# Mutating an antibody Fv against Helix-turn-helix type 11 domain-containing protein

Target (residues unprefixed): MNIVDYIPVGYQNAVTRKQLCILTGLSDRKVRDLIADARRETPIINQQDSKGYYIPDTGSIIDMCALRRYVKQEEHRLKSIGWSLKAARRAAGDE

Starting Fv (heavy chain H: and light chain L:, each numbered sequentially): VH: EVKLVESGGGLVKPGGSLKLSCAASGFTISKYFMSWVRQTPEKRLEWVVSISKYDLTFYLDSVKGRFTVSRDNARNILYLQMTSLRSEDTAMYFCARLKFPLYDTPDDPGVWGAGTSVTVSS VL: DVLMTQTPLSLPVSLGDQASISCRSSQTLLDHKGDYALDWFLQKPGQSPKLLIYKASNRESGVPDRFSGSGSGTDFTLKISRVEAEDLGVYYCFQMLYLPATFGGGTKLEIK

Structure prediction before any mutation:
């Protein structure tokens, strides 16, 4: 199963996770796992506005700006996790 | 008061270079979608380049590779570096904060500078 | 490229007349929120452009209510119910939804 085949290009065409469950016949958990896996190879955005998932359209200024915002948000989260982990490693003596 | 002031225009020969500056006051340019728009002698308006608040840049195809947008966030200045200038680049160049649905609220006004003139002539 | 076609190119009027300016885009300007991302600008002689209408029908702050925008899909209209001398200049429609962002060719509103 390649979940990317069910995820449209362009924010205007976004599909919800519920719609993906219906289209694929898979559970919510399985659909989430497949999306997480697919994100390793394909940019899949959910703007958390109840419109769901889409692949950014390179001809859309708004889609490309949304993609860059998503990247920056994820980079910030990664740094925050790293700083918290560093403190815990120090306290546990793993440094 | 929200204000944009362009400078750096002038007369230059084909193949030459200019660097335009846009000093912003009353707001922080790094938080907005910022653009350069030009007006030809025939009064046509042409979008040239934009830079998002996350530094993603968009260029008109005819200027791609020749023009570079950048900003100095510490000085609150937007730049347009122009190289390999051609006669068709002759225009009044405006710095603008255009309304952009993804970032701006409905209450954030659009702002244009008064422009700086660029003439490319032999 | 999204082509923005304005008609008429020149619109001579008498003060107090109604004026209507058309803008047609080569593709829909429907954005992600269901709004039409079409802006209208006025450039008065010797000035930089000023935003009048955004998202097809919303007046910018300070714009008189004699200005109204309408339309959907690819067809948009700016109306001025009673033209005043301060309304004279060139009107441009604009889209920034698709790369490259594009303006219409302009409509000059002028006195007969």

All structures and binding outcomes here are computed predictions, not measurements.

## H:P101S

Which way does H:P101S shift predicted affinity?

Prediction: Sharply downward. H:P101, in CDR-H3, rests against target I62, and the serine variant cannot be placed reliably on the target. Serine is polar and more flexible, so it may both suit isoleucine poorly and loosen the loop. The starting design remains the reference.

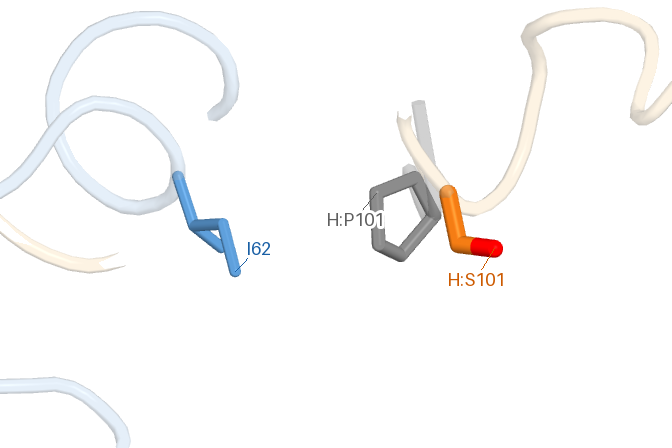
H:P101S beside target I62, with the old side chain gray, the new one orange and target residues blue. Only one of the repeated predictions is pictured each time, with dashes for its possible hydrogen bonds; some don't hold up in repeat predictions, and the text doesn't count them.

## H:S52R + L:A101W

If we make H:S52R + L:A101W, do we lose predicted affinity?

Prediction: Yes, a great deal. H:S52 in CDR-H2 grazes C65, and L:A101 in CDR-L3 grazes I61. With both enlarged, no dependable binding arrangement emerges. There may be too little room at either site, or at both.

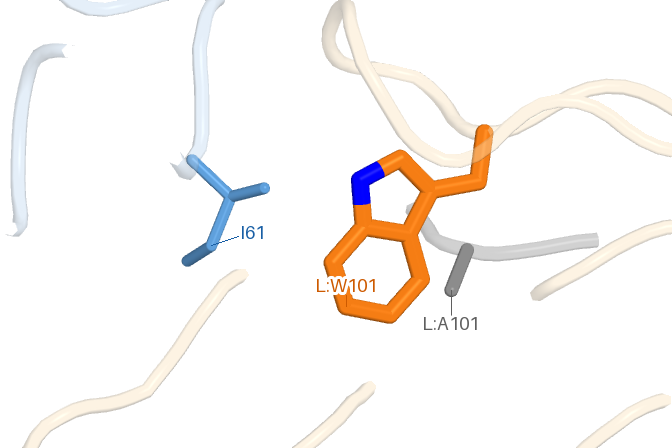
L:A101W beside target I61.

## H:F33M

Is H:F33M better, worse or a tie?

Prediction: Better. H:F33, in CDR-H1, lies against I61 and C65, whereas methionine only brushes them. Lighter contact does not itself explain a gain, though a flexible hydrophobic chain may let its neighbours settle more easily. This variant becomes the reference.

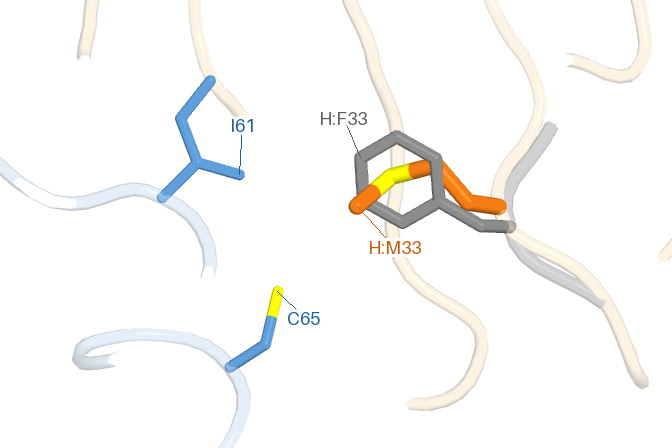
H:F33M beside target I61 and C65.

## H:Y54K

In which direction does H:Y54K move predicted affinity?

Prediction: Steeply down. H:Y54, in CDR-H2, lies along R68, R69 and K72 and makes a hydrogen bond to R68 that involves the backbone. With lysine, the modelled complex is uncertain. An aromatic ring suits these long basic side chains, while another positive charge probably repels them.

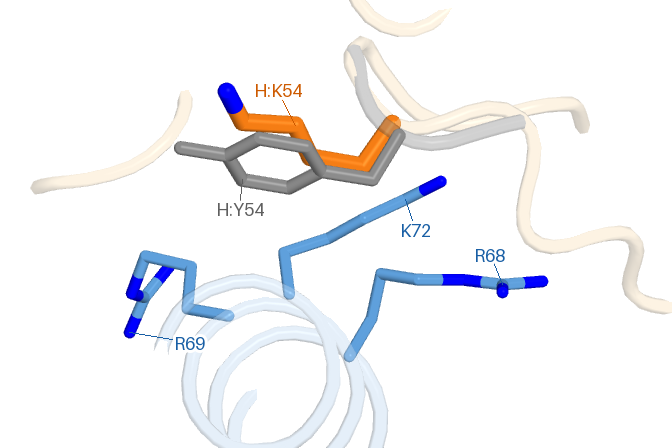
H:Y54K beside target R68, R69 and K72.

## L:Y36N + L:L97I

Does L:Y36N + L:L97I cost predicted affinity?

Prediction: No, we gain it. Position L:36, in CDR-L1, has no lasting target contact before or after. In CDR-L3, L:I97 keeps the leucine's packing against I62 and its backbone-to-backbone hydrogen bond with I61, and adds another with I62. The β-branched side chain may favor this backbone pairing, although neither mutation is tested alone. Both join the reference.

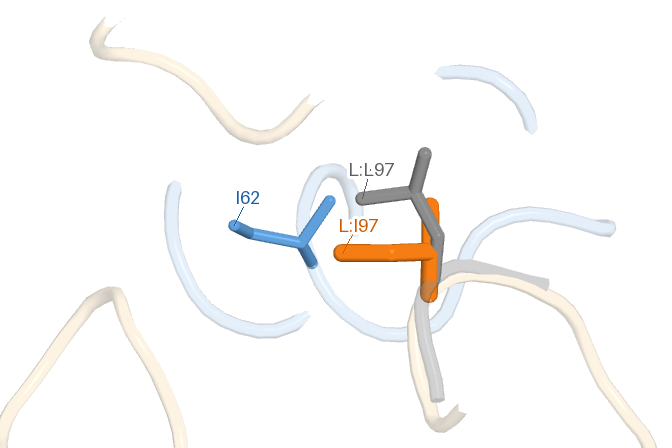
L:L97I beside target I62.

## H:Y32H

Would you tag H:Y32H as better, worse or a tie?

Prediction: A tie. Neither tyrosine nor histidine at this CDR-H1 position engages the target consistently, which may be why the swap matters so little. The reference keeps its tyrosine.

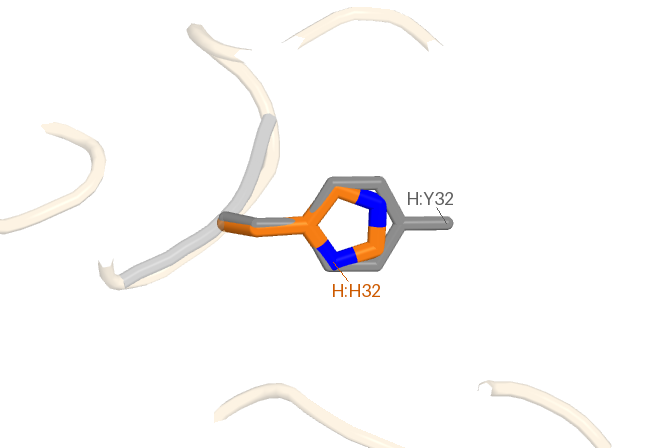
H:Y32H, with no target residue near enough to draw.

## H:P101V + H:L102E

Where does H:P101V + H:L102E take predicted affinity?

Prediction: Downward. In CDR-H3, valine meets I62 more fully than H:P101, which now only skims it. However, H:L102 covers I62, C65, A66 and R69, and glutamate retains only C65. L:H32 also loses its hydrogen bonds to Q47 and D63. A carboxylate on this largely nonpolar patch is a plausible cause, but the valine may contribute.

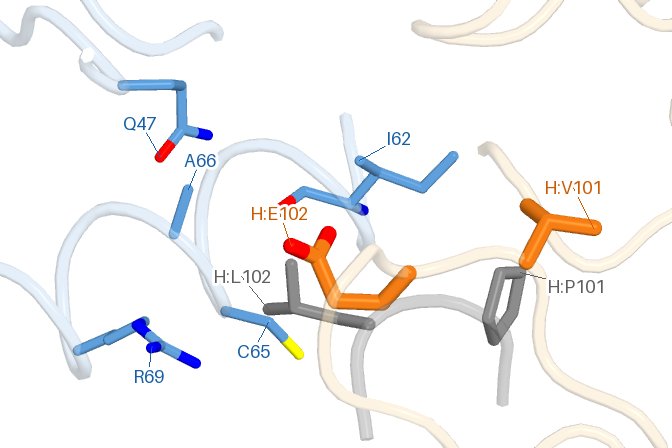
H:P101V + H:L102E with target Q47, I62, C65, A66 and R69.

## H:F58M + L:Y98R

Do we give up predicted affinity with H:F58M + L:Y98R?

Prediction: Yes, it falls. H:F58, in CDR-H2, spans I61, M64 and C65, while methionine reaches only I61. In CDR-L3, L:R98 trades the tyrosine's contact with S60 for a salt bridge to D57, plus packing and a hydrogen bond to the G59 backbone. Elsewhere, H:L56 picks up C65, but H:L102 loses I62, A66 and R69. The new polar contacts apparently fail to repay the lost packing.

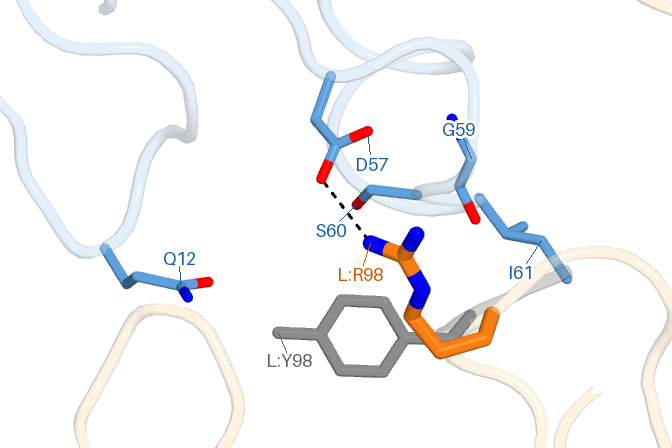
L:Y98R with target Q12, D57, G59, S60 and I61.

## H:Y54L + H:F58Y

Which tag fits H:Y54L + H:F58Y: better, worse or tie?

Prediction: Much worse. The variant finds no trustworthy position on the target. Leucine removes the ring that lies along R68, R69 and K72, and H:F58Y brings a hydroxyl to the nonpolar I61, M64 and C65. Either change could be responsible.

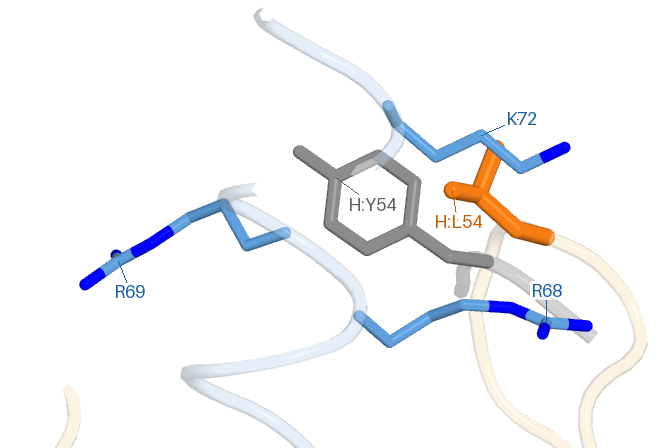
H:Y54L, laid onto the reference pose, beside target R68, R69 and K72.

## H:P101S in the current reference

Which way does H:P101S shift predicted affinity in this background?

Prediction: Far downward again, with no reliable model of the complex. The proline's contact with I62 is only faint here, which suggests that it matters more for shaping CDR-H3. The earlier variant with valine, also nonpolar and conformationally restricted, at least keeps a defined pose.

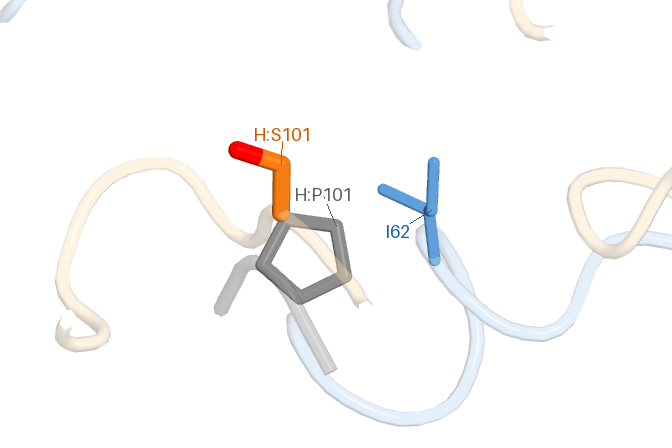
H:P101S beside target I62.

## H:L98F

If we make H:L98F, does predicted affinity suffer?

Prediction: Yes, severely, and the binding arrangement becomes uncertain. H:L98 has no regular contact with the target, so contacts do not explain this. It sits at the base of CDR-H3, where a bulkier ring might displace the loop.

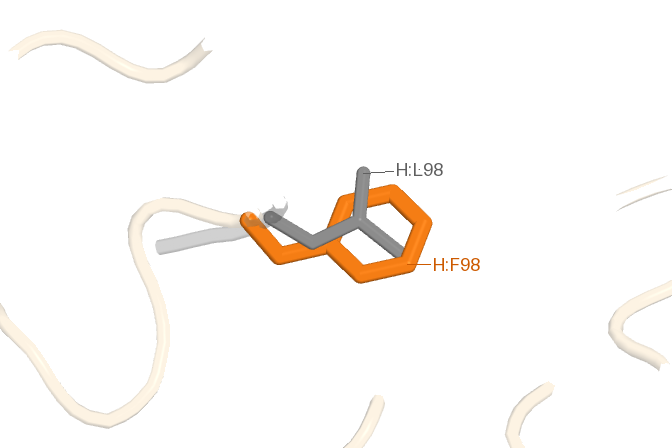
H:L98F, laid onto the reference pose, with no target residue near enough to draw.

## H:Y54K + H:F100W

Is H:Y54K + H:F100W better, worse or a tie?

Prediction: Far worse, with no credible placement on the target. H:F100, in CDR-H3, sits against I61, I62 and C65, where tryptophan might be too large. But H:Y54K, beside the basic patch, already causes a large predicted loss alone, so we learn little about tryptophan.

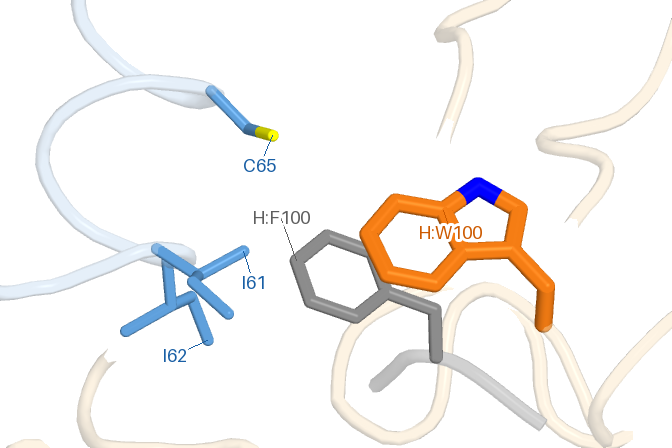
H:F100W, laid onto the reference pose, beside target I61, I62 and C65.

## L:K33N + L:L38V

In which direction does L:K33N + L:L38V move predicted affinity?

Prediction: Upward. Neither CDR-L1 position makes persistent target contact, before or after, so the effect is presumably indirect. The mutations might adjust the loop carrying L:H32, which touches Y11, Q47, I62 and D63. Both enter the reference.

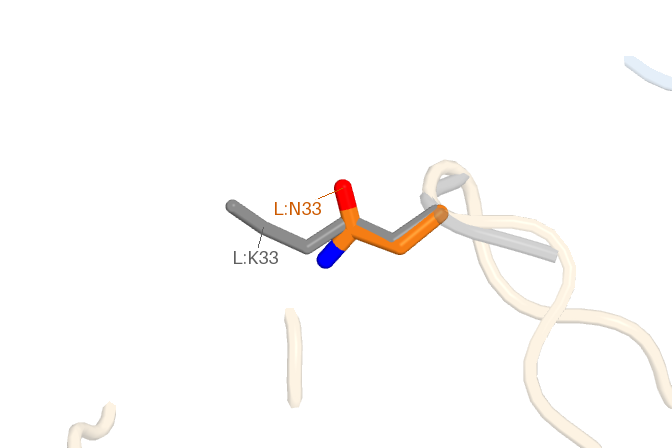
L:K33N, with no target residue near enough to draw.

## H:F100Y + L:L99F

Does H:F100Y + L:L99F cost predicted affinity?

Prediction: Yes, heavily, and the complex cannot be modelled with confidence. H:F100 meets I61, I62 and C65, while L:L99, in CDR-L3, leans on I61 and pairs its backbone with that of G59. A buried hydroxyl or crowding around I61 could account for the loss.

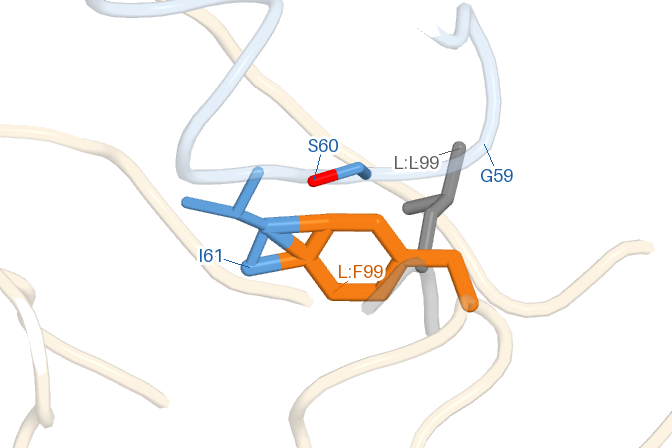
L:L99F beside target G59, S60 and I61.

## H:L102I + L:L99P

How would you tag H:L102I + L:L99P: better, worse or tie?

Prediction: Worse by a wide margin, and no convincing pose remains. Proline lacks a backbone NH and restricts the chain, so it may break the pairing of L:99 with G59. Isoleucine may also fit I62, C65, A66 and R69 less well than H:L102 does. The two effects cannot be separated.

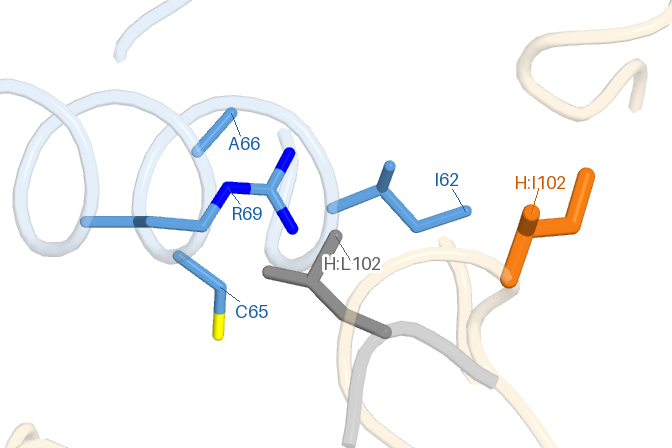
H:L102I beside target I62, C65, A66 and R69.

## H:I29F + H:Y32H

Where does H:I29F + H:Y32H take predicted affinity?

Prediction: In neither direction; it is likely about unchanged. Both CDR-H1 positions lack sustained target contact in either form, and the result echoes H:Y32H alone. The reference stays as it is.

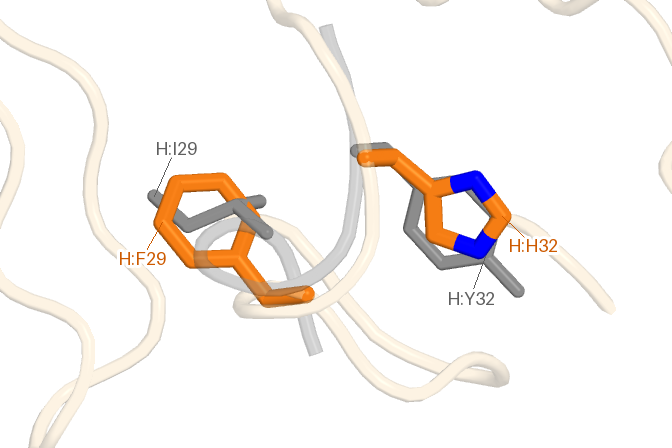
H:I29F + H:Y32H, with no target residue near enough to draw.

## H:L102E + L:H32I

If we make H:L102E + L:H32I, do we lose predicted affinity?

Prediction: Yes, it drops. H:E102 keeps I62 but gives up C65, A66 and R69. L:I32 holds on to Y11, including a hydrogen bond involving the backbone, yet loses the histidine's packing against I62 and its hydrogen bonds to Q47 and D63, which an aliphatic side chain cannot make. L:L99 also slips off I61. Both mutations remove contacts, so both may contribute.

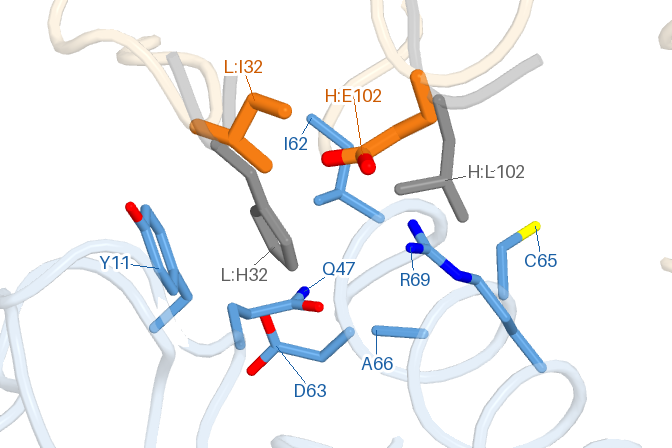
H:L102E + L:H32I with target Y11, Q47, I62, D63, C65, A66 and R69.

## The final design

The best design carries H:F33M + L:K33N + L:Y36N + L:L38V + L:L97I. It is predicted to bind far better than the start, with a confidently modelled interface.

Final sequence: VH: EVKLVESGGGLVKPGGSLKLSCAASGFTISKYMMSWVRQTPEKRLEWVVSISKYDLTFYLDSVKGRFTVSRDNARNILYLQMTSLRSEDTAMYFCARLKFPLYDTPDDPGVWGAGTSVTVSS VL: DVLMTQTPLSLPVSLGDQASISCRSSQTLLDHNGDNAVDWFLQKPGQSPKLLIYKASNRESGVPDRFSGSGSGTDFTLKISRVEAEDLGVYYCFQMIYLPATFGGGTKLEIK

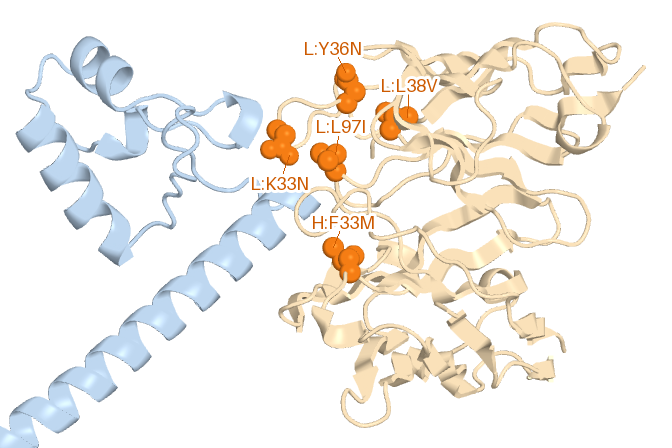
The final complex, with the target pale blue, the binder pale orange and side chains that differ from the start as orange spheres.

## What this target wants

The predictions favor hydrophobic cover for the helical surface formed by I61, I62, M64, C65 and A66. Phenylalanines at H:58 and H:100 and leucines at H:56 and H:102 supply it, with methionine preferred to phenylalanine at H:33. The basic patch of R68, R69 and K72 is best met by the tyrosine at H:54.

On the light chain, they favor backbone hydrogen bonding from L:I97 and L:L99 to the stretch from G59 to I62, with L:Y98 against S60. Histidine at L:32 offers both packing against Y11 and I62 and hydrogen bonds to Q47 and D63.

The clearest mutations to avoid are H:Y54K, H:P101S and H:L98F, each strongly disfavored alone. Variants with glutamate at H:102, proline at L:99 or added bulk around I61 and C65 also fare worse in prediction, though only as paired mutations. Positions away from the target still deserve attention, since changes in CDR-L1 can raise predicted affinity without touching it.